# Designing an antibody against an archaeal ArsR-family regulator

The target is an archaeal transcriptional regulator of the ArsR family, possibly a single domain of it: MSENMCGSETFDGIPEVPDEVGGMVERAGGIDKIVRGLPSEDVLTEKCQIFAALSSSVRLRIMYILAGADLCPSAIKVLTGMSESRISYHLDILEGAGLVKHGPWRRWRIYSLTEEGRAFMYASERSDANAI

The starting antibody Fv, numbered sequentially along each chain: VH: DVQLQESGPSLVKPSQTLSLTCSVTGDSISKGLWSWIRKFPGNRLEYMGYVDDYGETEYNPSLKSRISITRDTSKNQYYLDLNSVTTEDTATYYCANLLKDYWGQGTLVTVSA VL: DIVLTQSPATLSVTPGNSVSLSCRASQSVYNFLHWYQQKSHESPRLLIKYVNKLESGIPSRFSGSGSGTDFTLSINSVETEDFGMYFCQQILTDNPTFGGGTKLEIK

Co-folded model of the target and the binder:
Amino acid sequence: MSENMCGSETFDGIPEVPDEVGGMVERAGGIDKIVRGLPSEDVLTEKCQIFAALSSSVRLRIMYILAGADLCPSAIKVLTGMSESRISYHLDILEGAGLVKHGPWRRWRIYSLTEEGRAFMYASERSDANAI
Amino acid sequence: DVQLQESGPSLVKPSQTLSLTCSVTGDSISKGLWSWIRKFPGNRLEYMGYVDDYGETEYNPSLKSRISITRDTSKNQYYLDLNSVTTEDTATYYCANLLKDYWGQGTLVTVSA
Amino acid sequence: DIVLTQSPATLSVTPGNSVSLSCRASQSVYNFLHWYQQKSHESPRLLIKYVNKLESGIPSRFSGSGSGTDFTLSINSVETEDFGMYFCQQILTDNPTFGGGTKLEIK
């Protein structure tokens, strides 16, 4: 039976924690397995860069727009009401974070989400649906 | 071939307004983020702000109470007004479009009694 | 405001040797850091975007590294045209601040 009390007995090789927490650690395969499953500092830094780029409502809006279609900057201008130069500034930041990319299509420069960008938007869209 | 050229007085008295013009040739200022940057004695650079395609601005917060950046697309020029200057505003002033890596030659403005 | 501190203020080097210039941010700027060069009597020019992305036309002897708060511009085998000022710039915030600069000069 799990208990919600603080000050439980010492867990072997680990600082004092409640018995319930010790049991949770054991079910996860012990402390060593949990630590081995952690991402490297490089991976964590890369993820933080992505979140910093996404900590802007403007850049998030651009991401949602590009999740729906690959677009040129002038189309994004129409959809957002922002100047094309401000959109290009934000697209550069998103590209620097590895979330969008661009390529030629006929005479146009077309922006699309990268695989990393789509993965973040997929998770975000699932969170939006689950918020009901 | 795009050129940016700063113009204006090289000497301004304290408490006056520093006013500079950037003349742009080879490209239209009707689109772009058109900036002012200054370099102090001792070589420190300071971003001051920009004006965009709609004439809207973004300013360095430390300057926003006394800075104004405007443009005249018919003359292909944009402008810096810095109010209430002190000797600490002595610097070389550059016009620039950072996204395109366009820079003017810079103009030294000295603020002195 | 994010403060960028560049060191050393002046770096003397004999052409052919390699150097490293430091830029340290007062808080993490992740990878949102650019490097500029300004030669004597010239306008600044962009060298490197996002820590390590060399701009078109920049020689491969230039490289950048770092993340978060500590960044380095490296010049392998300095040439005489490389002398001048080097500035870092953060572009994380709407106020893209510059570092104080490092002067690279001939020894």
């Amino acid at each position: 039976m799990s208990e919600n009390m603080c000050g439980s007995e010492t867990f072997d090789g680990i600082p004092e924690v409640p018995d319930e927490v010790g049991g949770m650690v054991e079910r996860a395969g012990g402390i060593d397995k949990i630590v081995r499953g952690l991402p490297s500092e490089d991976v964590l830094t890369e993820k933080c860069q992505i979140f910093a780029a996404l900590s802007s409502s403007v850049r998030l809006r651009i991401m949602y727009i590009l999740a729906g279609a690959d677009l040129c900057p002038s189309a994004i201008k129409v959809l957002t009401g922002m100047s094309e130069s401000r959109i290009s500034y934000h697209l550069d930041i998103l590209e620097g974070a590895g979330l969008v990319k661009h390529g030629p299509w006929r005479r146009w420069r077309i922006y699309s989400l990268t695989e990393e960008g789509r993965a973040f938007m997929y998770a975000s869209e699932r969170s939006d649906a689950n918020a009901i | 071939d795009v050129q940016l050229q700063e113009s204006g007085p090289s000497l301004v008295k304290p408490s006056q307004t520093l006013s500079l013009t950037c003349s742009v040739t080879g490209d239209s200022i009707s689109k772009g983020l058109w900036s002012w940057i200054r370099k102090f004695p001792g070589n420190r650079l300071e971003y001051m702000g920009y004006v965009d395609d709609y004439g809207e601005t973004e300013y360095n917060p430390s300057l926003k109470s006394r800075i104004s950046i405007t443009r005249d697309t018919s003359k292909n020029q944009y402008y810096l007004d810095l109010n209430s200057v002190t000797t600490e505003d002595t610097a070389t002033y550059y016009c620039a479009n950072l996204l395109k890596d366009y820079w003017g030659q810079g103009t030294l403005v000295t603020v002195s009694a | 405001d994010i403060v960028l501190t560049q060191s050393p203020a002046t770096l003397s080097v004999t052409p052919g040797n390699s150097v490293s210039l430091s830029c340290r941010a007062s808080q993490s700027v992740y990878n949102f850091l650019h490097w500029y060069q300004q030669k004597s009597h010239e306008s600044p020019r962009l060298l490197i975007k996002y820590v390590n992305k060399l701009e078109s036309g920049i020689p491969s002897r230039f490289s950048g590294s770092g993340s978060g708060t500590d960044f380095t511009l490296s010049i392998n085998s300095v040439e005489t045209e490389d002398f001048g000022m080097y500035f870092c710039q953060q572009i994380l915030t709407d106020n893209p601040t510059f570092g104080g600069g490092t002067k690279l000069e001939i020894k």

Every structure and every statement about binding here comes from computation, not experiment.

## The light-chain loops and heavy CDR1

What happens with light Tyr30→Asn + Asp94→Glu, in CDR1 and CDR3?

Result: Computed binding is about unchanged, so the starting design remains the parent, the best design so far. Light Tyr30 lies against target Cys48, Gln49 and Ala52, whereas the smaller Asn keeps only Gln49. Light Asp94 has no stable partner, but the longer Glu reaches target Arg86 with a salt bridge and His90 with a hydrogen bond. Elsewhere, light CDR3 gains backbone hydrogen bonds to target Tyr89, while light Lys49 and Tyr50 lose their polar links to target Asp92. Gains and losses may cancel.

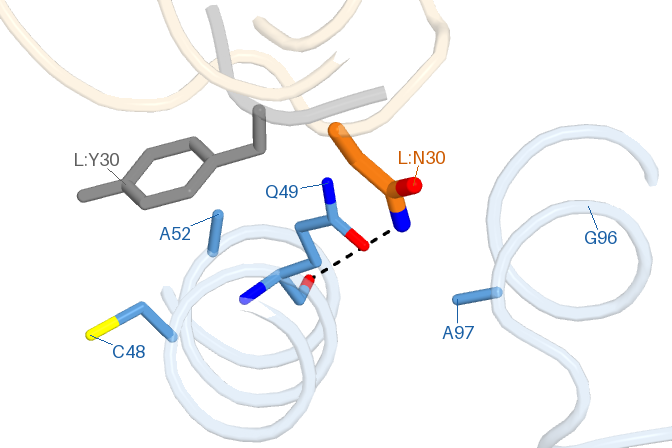
Light Tyr30→Asn near target Cys48, Gln49 and Ala52, with the old side chain gray, the new one orange and target residues blue. These views use one predicted model apiece and draw its polar contacts as dashes; the text follows the consensus of the predictions, so the two can differ.

How does the parent respond to heavy Leu33→Phe + light Phe32→Trp + light Tyr50→Thr?

Result: The variant is predicted to bind worse and is dropped. In the parent, heavy Leu33 rests on target Ser85 and Tyr89, light Phe32 on target Ala53 and Ile93, and light Tyr50 hydrogen-bonds to target Asp92. Larger rings could crowd the first two sites, and Thr may fall short at the third, but the variant has no reliable pose to check.

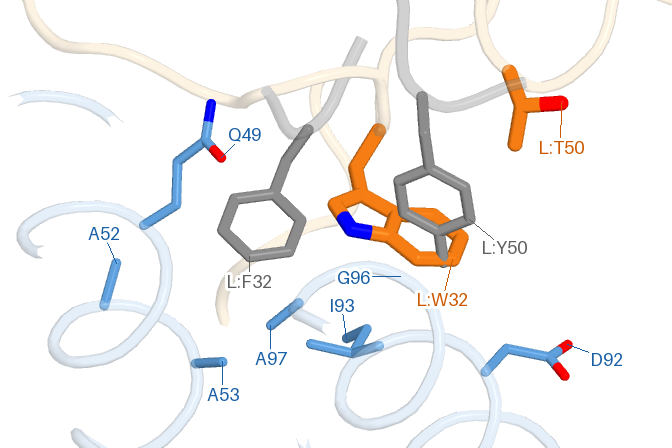
Light Phe32→Trp + Tyr50→Thr beside target Ala53, Asp92, Ile93 and Gly96.

What about heavy Lys31→Ser + light Phe32→Arg, one in each CDR1?

Result: Computed binding goes down, and the parent stays. Ser cannot reproduce the salt bridge from heavy Lys31 to target Glu84, and Arg brings a charge where light Phe32 covers nonpolar target Ala53 and Ile93. Either could matter; the variant's placement is too uncertain to tell.

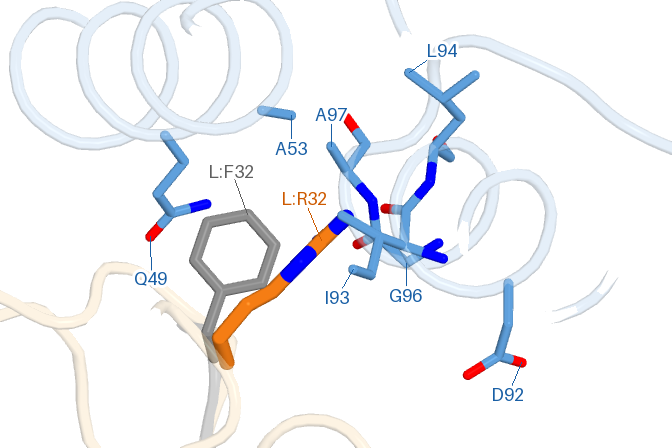
Light Phe32→Arg, laid onto the parent's pose, near target Ala53, Asp92 and Ile93.

What follows from heavy Leu33→Ile + light Asn31→Tyr + light Ile91→His?

Result: The combination is predicted to be harmful and is discarded. It changes the branching of heavy residue 33 against target Ser85 and Tyr89, enlarges light residue 31 beside target Gln49, and makes light residue 91 polar where it grazes target Tyr89 and Ile93. No dependable pose emerges, leaving the cause open.

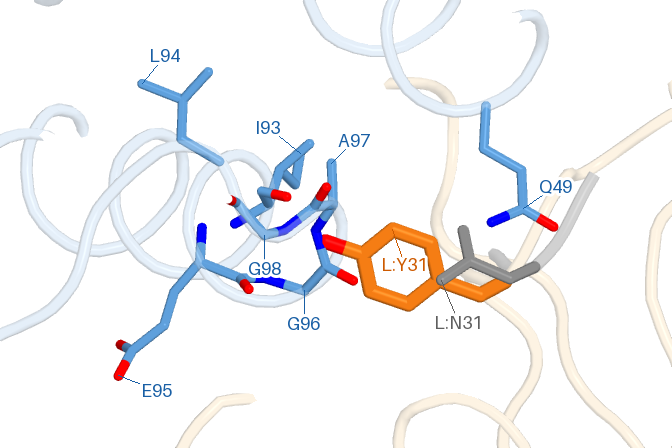
Light Asn31→Tyr, laid onto the parent's pose, near target Gln49, Gly96 and Ala97.

Does light Ser28→Asn, in CDR1, make a difference?

Result: It is predicted to be harmless, with no clear gain, and the parent is kept. Neither small polar side chain holds a lasting contact with the target in this pose.

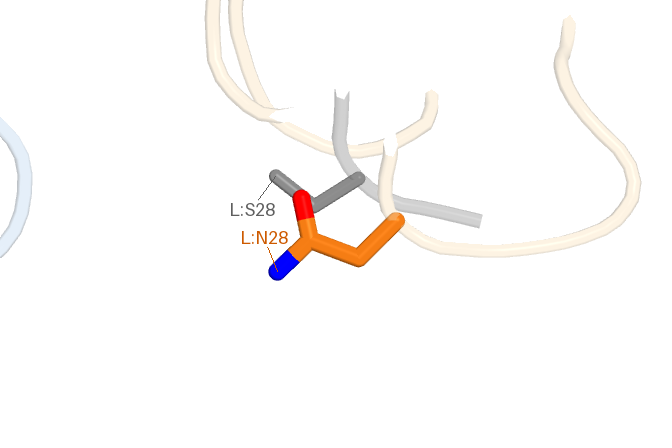
Light Ser28→Asn, with no target residue close enough to draw.

And light Ile91→Phe, in CDR3?

Result: Computed binding stays about level, so the swap is not adopted. Like Ile, Phe only brushes target Tyr89 and Ile93; the extra hydrophobic bulk apparently finds nothing to fill.

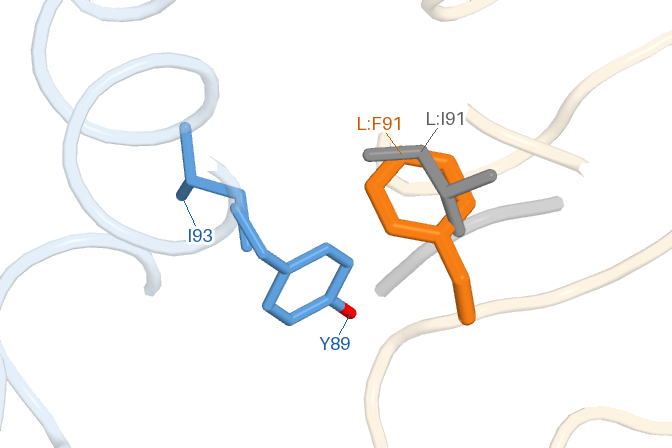
Light Ile91→Phe beside target Tyr89 and Ile93.

## Heavy CDR2 and the light-chain aromatics

What does heavy Tyr54→Asp + light Ser28→Asn do?

Result: The pair is predicted to strengthen binding and becomes the parent. Heavy Tyr54 lies on the target loop at Met82 and Ser83; Asp gives up the ring's packing for a salt bridge with target Lys77. Light Asn28 still has no steady partner and makes no clear difference alone, so the new charge pair is the likely source of the gain.

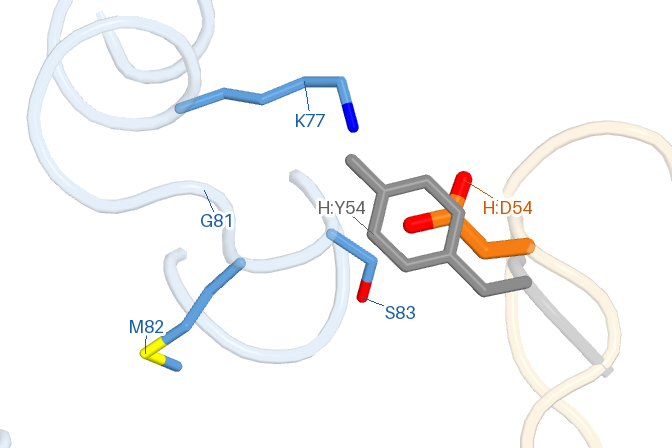
Heavy Tyr54→Asp near target Lys77, Met82 and Ser83.

How does light Tyr30→Asn + Phe32→Tyr + Ile91→Thr fare?

Result: Computed binding goes up, and this variant takes over as parent. Light Asn30 trades the ring's broad contact for a hydrogen bond to the backbone of target Gln49. Light Tyr32 keeps target Ile93, leaves Ala52 and Ala53, and can use its added hydroxyl to bond to the backbone of target Asp92. Light Thr91 bonds to target Tyr89 through its own backbone.

The pose also shifts. Light Asn28 and Leu92 settle against target Ala52 and heavy Asp54 against target Ser83, while light Lys49 and Tyr50 release the side chain of target Asp92. The benefit may come from this new seating, and no single swap can claim it.

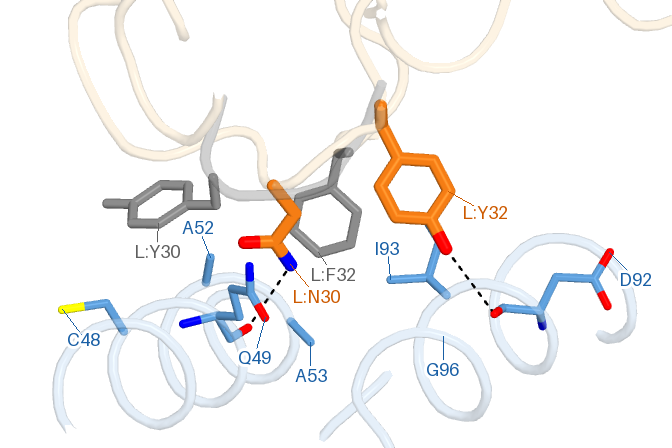
Light Tyr30→Asn + Phe32→Tyr among target Gln49, Ala52, Ala53, Asp92 and Ile93.

## Around target Arg86 and Gln49

What comes of heavy Tyr50→Phe + heavy Glu58→Arg + light Thr91→Ser?

Result: The variant is predicted to bind far worse and is set aside. In the parent, heavy Tyr50 hydrogen-bonds to target Arg86, and heavy Glu58 forms a salt bridge with it. Phe keeps the packing but lacks the hydroxyl, and heavy Arg58 puts positive charge beside positive charge. Light Ser91 preserves the backbone bond to target Tyr89, which points suspicion toward the heavy-chain swaps.

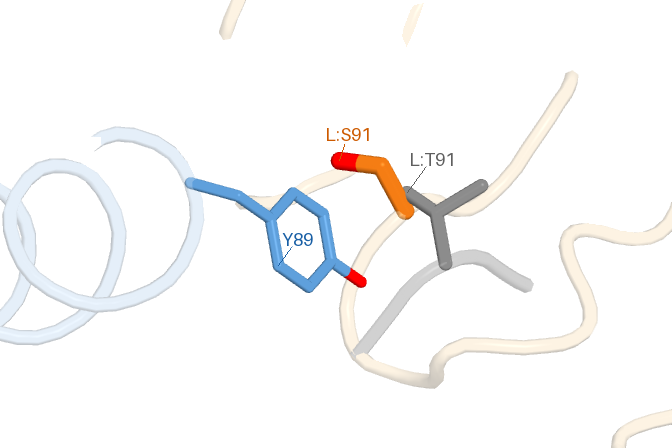
Light Thr91→Ser beside target Tyr89.

What if light CDR1 takes Asn28→Ser + Asn30→Tyr, the starting residues at both positions?

Result: Computed binding goes down sharply, so the parent keeps both asparagines. Light Ser28 loses touch with target Ala52. Light Tyr30 again covers target Cys48, Gln49 and Ala52 but forfeits the bond to the Gln49 backbone. New hydrogen bonds form nearby, yet those from light Tyr32 to target Asp92 and heavy Tyr50 to target Arg86 disappear. Residues tolerated in the starting pose seem to suit the shifted one poorly.

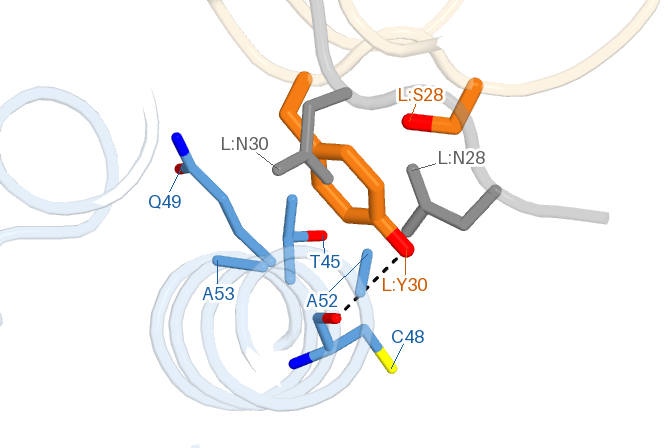
Light Asn28→Ser + Asn30→Tyr near target Cys48, Gln49 and Ala52.

Within heavy CDR2, what is the effect of Tyr50→Phe + Asp54→Pro?

Result: These swaps are predicted to weaken binding greatly and are not kept. They remove the hydroxyl that bonds to target Arg86 and the carboxylate that pairs with target Lys77, and Pro may also distort the loop. Without a trustworthy pose, these remain inferences.

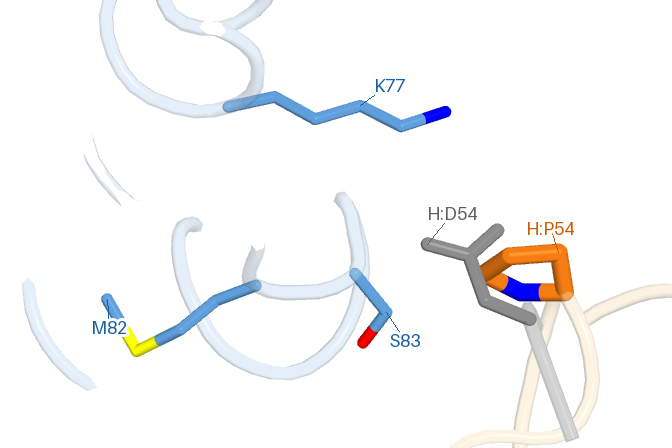
Heavy Asp54→Pro near target Lys77, Met82 and Ser83.

How about heavy Tyr50→Phe + light Leu92→Met?

Result: Here computed binding falls steeply, and the parent stands. Light Leu92 sits against target Ala52, with its backbone bonded to target Arg59. Met is a fairly conservative replacement, so the missing heavy Tyr50 hydroxyl is a plausible culprit, but the variant cannot be placed with confidence and neither swap is tested alone.

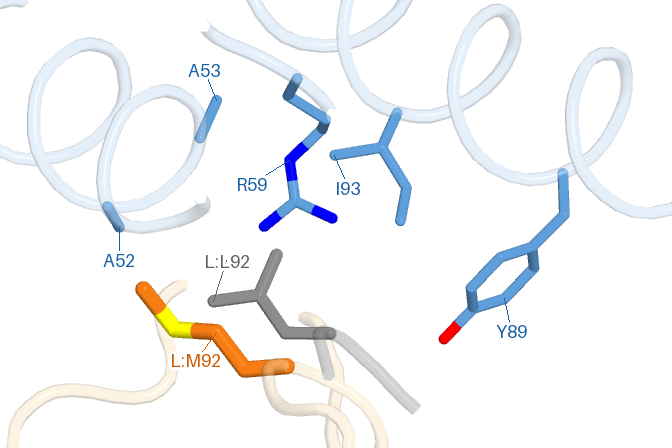
Light Leu92→Met, laid onto the parent's pose, near target Ala52, Arg59 and Ile93.

Where does heavy Tyr50→Leu + heavy Glu58→Val + light Asn30→Arg lead?

Result: The set is predicted to be very harmful and is dropped. Heavy Leu50 loses steady contact, and heavy Val58 touches target Arg86 without balancing its charge. Light Arg30 exchanges the bond to the target Gln49 backbone for one to Gly96, while heavy Lys31 loses its salt bridge to target Glu84. The light chain's added contacts apparently cannot make up for these polar losses.

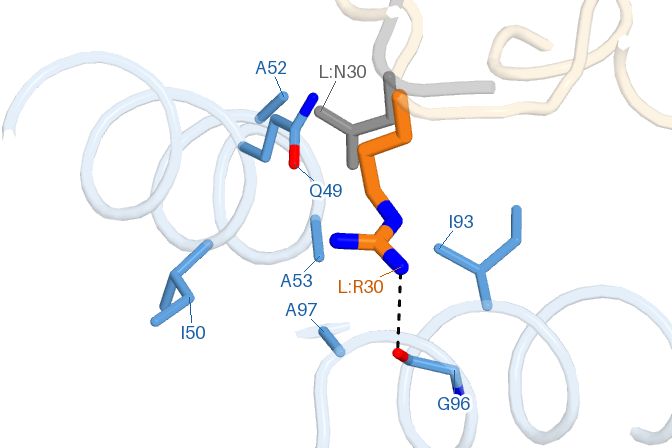
Light Asn30→Arg near target Gln49, Gly96 and Ala97.

## Light CDR3 and target His90

What does light Asp94→Glu do by itself?

Result: It is predicted to bind far better, and becomes the parent. In this pose, light Asp94 already has a salt bridge to target Arg86 and a hydrogen bond to His90. Glu, one methylene longer, keeps both and also nestles against target Arg86, Tyr89 and His90. Light Leu92 gains contact with target Ile93 and a backbone bond to Tyr89, though heavy Tyr50 no longer packs against target Arg86. The extra reach probably lets the loop fit more closely. This swap brings no net gain alongside light Tyr30→Asn in the starting design, so context seems to matter.

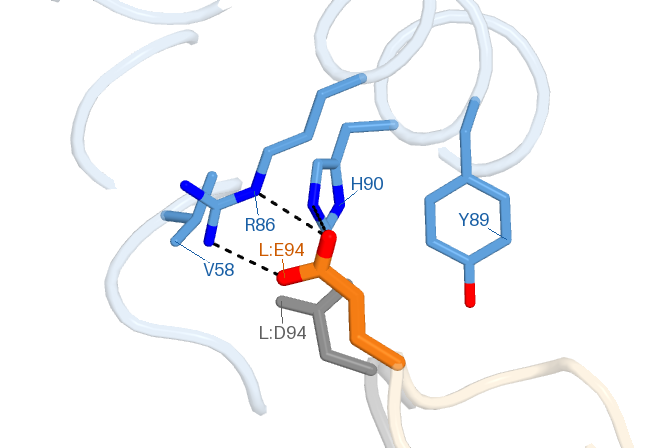
Light Asp94→Glu among target Arg86, Tyr89 and His90.

What happens with light Tyr32→Arg + Glu94→Tyr?

Result: Computed binding goes down by a wide margin, and the parent is retained. Light Arg32 stays against target Ile93 and replaces the bond to the Asp92 backbone with a salt bridge to its side chain. Light Tyr94 rests on target Val58 and His90 but loses the Arg86 salt bridge and His90 hydrogen bond. Light Leu92 also loses its backbone bonds to target Arg59 and Tyr89. The new charge pair seems poor compensation for a loosened CDR3.

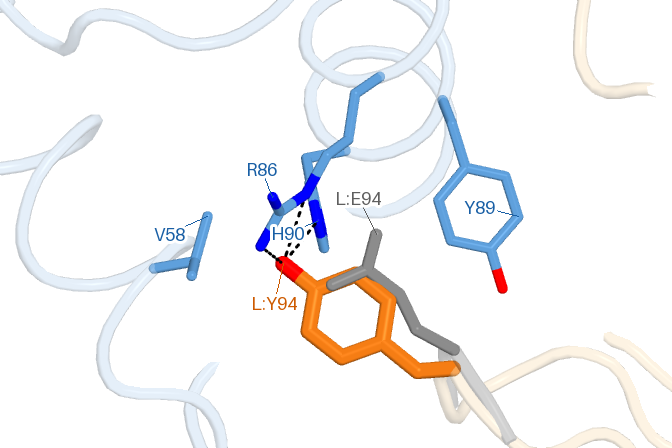
Light Glu94→Tyr near target Val58, Arg86, Tyr89 and His90.

## The complete interface

The best design carries heavy Tyr54→Asp and light Ser28→Asn + Tyr30→Asn + Phe32→Tyr + Ile91→Thr + Asp94→Glu. It is predicted to bind far better than the start, with a confidently modelled interface.

Its sequence: VH: DVQLQESGPSLVKPSQTLSLTCSVTGDSISKGLWSWIRKFPGNRLEYMGYVDDDGETEYNPSLKSRISITRDTSKNQYYLDLNSVTTEDTATYYCANLLKDYWGQGTLVTVSA VL: DIVLTQSPATLSVTPGNSVSLSCRASQNVNNYLHWYQQKSHESPRLLIKYVNKLESGIPSRFSGSGSGTDFTLSINSVETEDFGMYFCQQTLTENPTFGGGTKLEIK

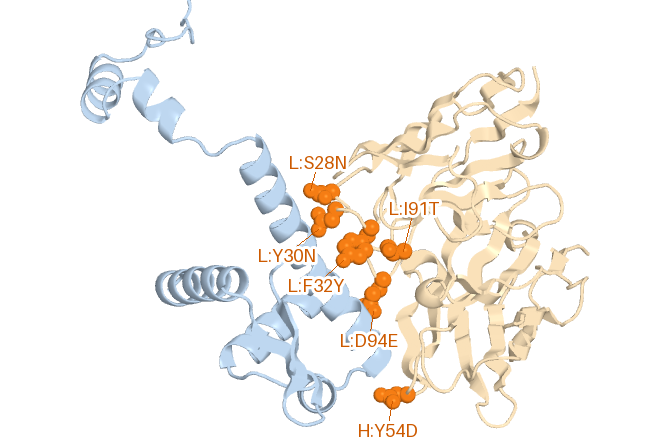
The whole final complex, target pale blue and binder pale orange, with side chains that differ from the start as orange spheres.

What does this target want from a binder? Above all, the predictions favor acidic and hydrogen-bonding partners around target Arg86: light Glu94, which also engages target His90, heavy Glu58 and heavy Tyr50. Every variant that replaces heavy Tyr50 is predicted to bind far worse, though each carries other swaps too. Nearby, the favored design pairs heavy Asp54 with target Lys77 and heavy Lys31 with target Glu84, while heavy Asp52 and Asp53 hydrogen-bond to target Ser83 and Ser85.

On the light-chain side, the predictions favor compact polar Asn28 and Asn30 by target Ala52 and Gln49, Tyr32 reaching the target Asp92 backbone, and hydrophobic Leu92 against target Ala52 and Ile93. The backbone of light residues 91 to 93 should stay within bonding distance of target Tyr89.

They disfavor positive charge beside target Arg86, stripping away its polar partners, and combinations that put Arg at light 32 or, in the shifted pose, a large side chain at light 30.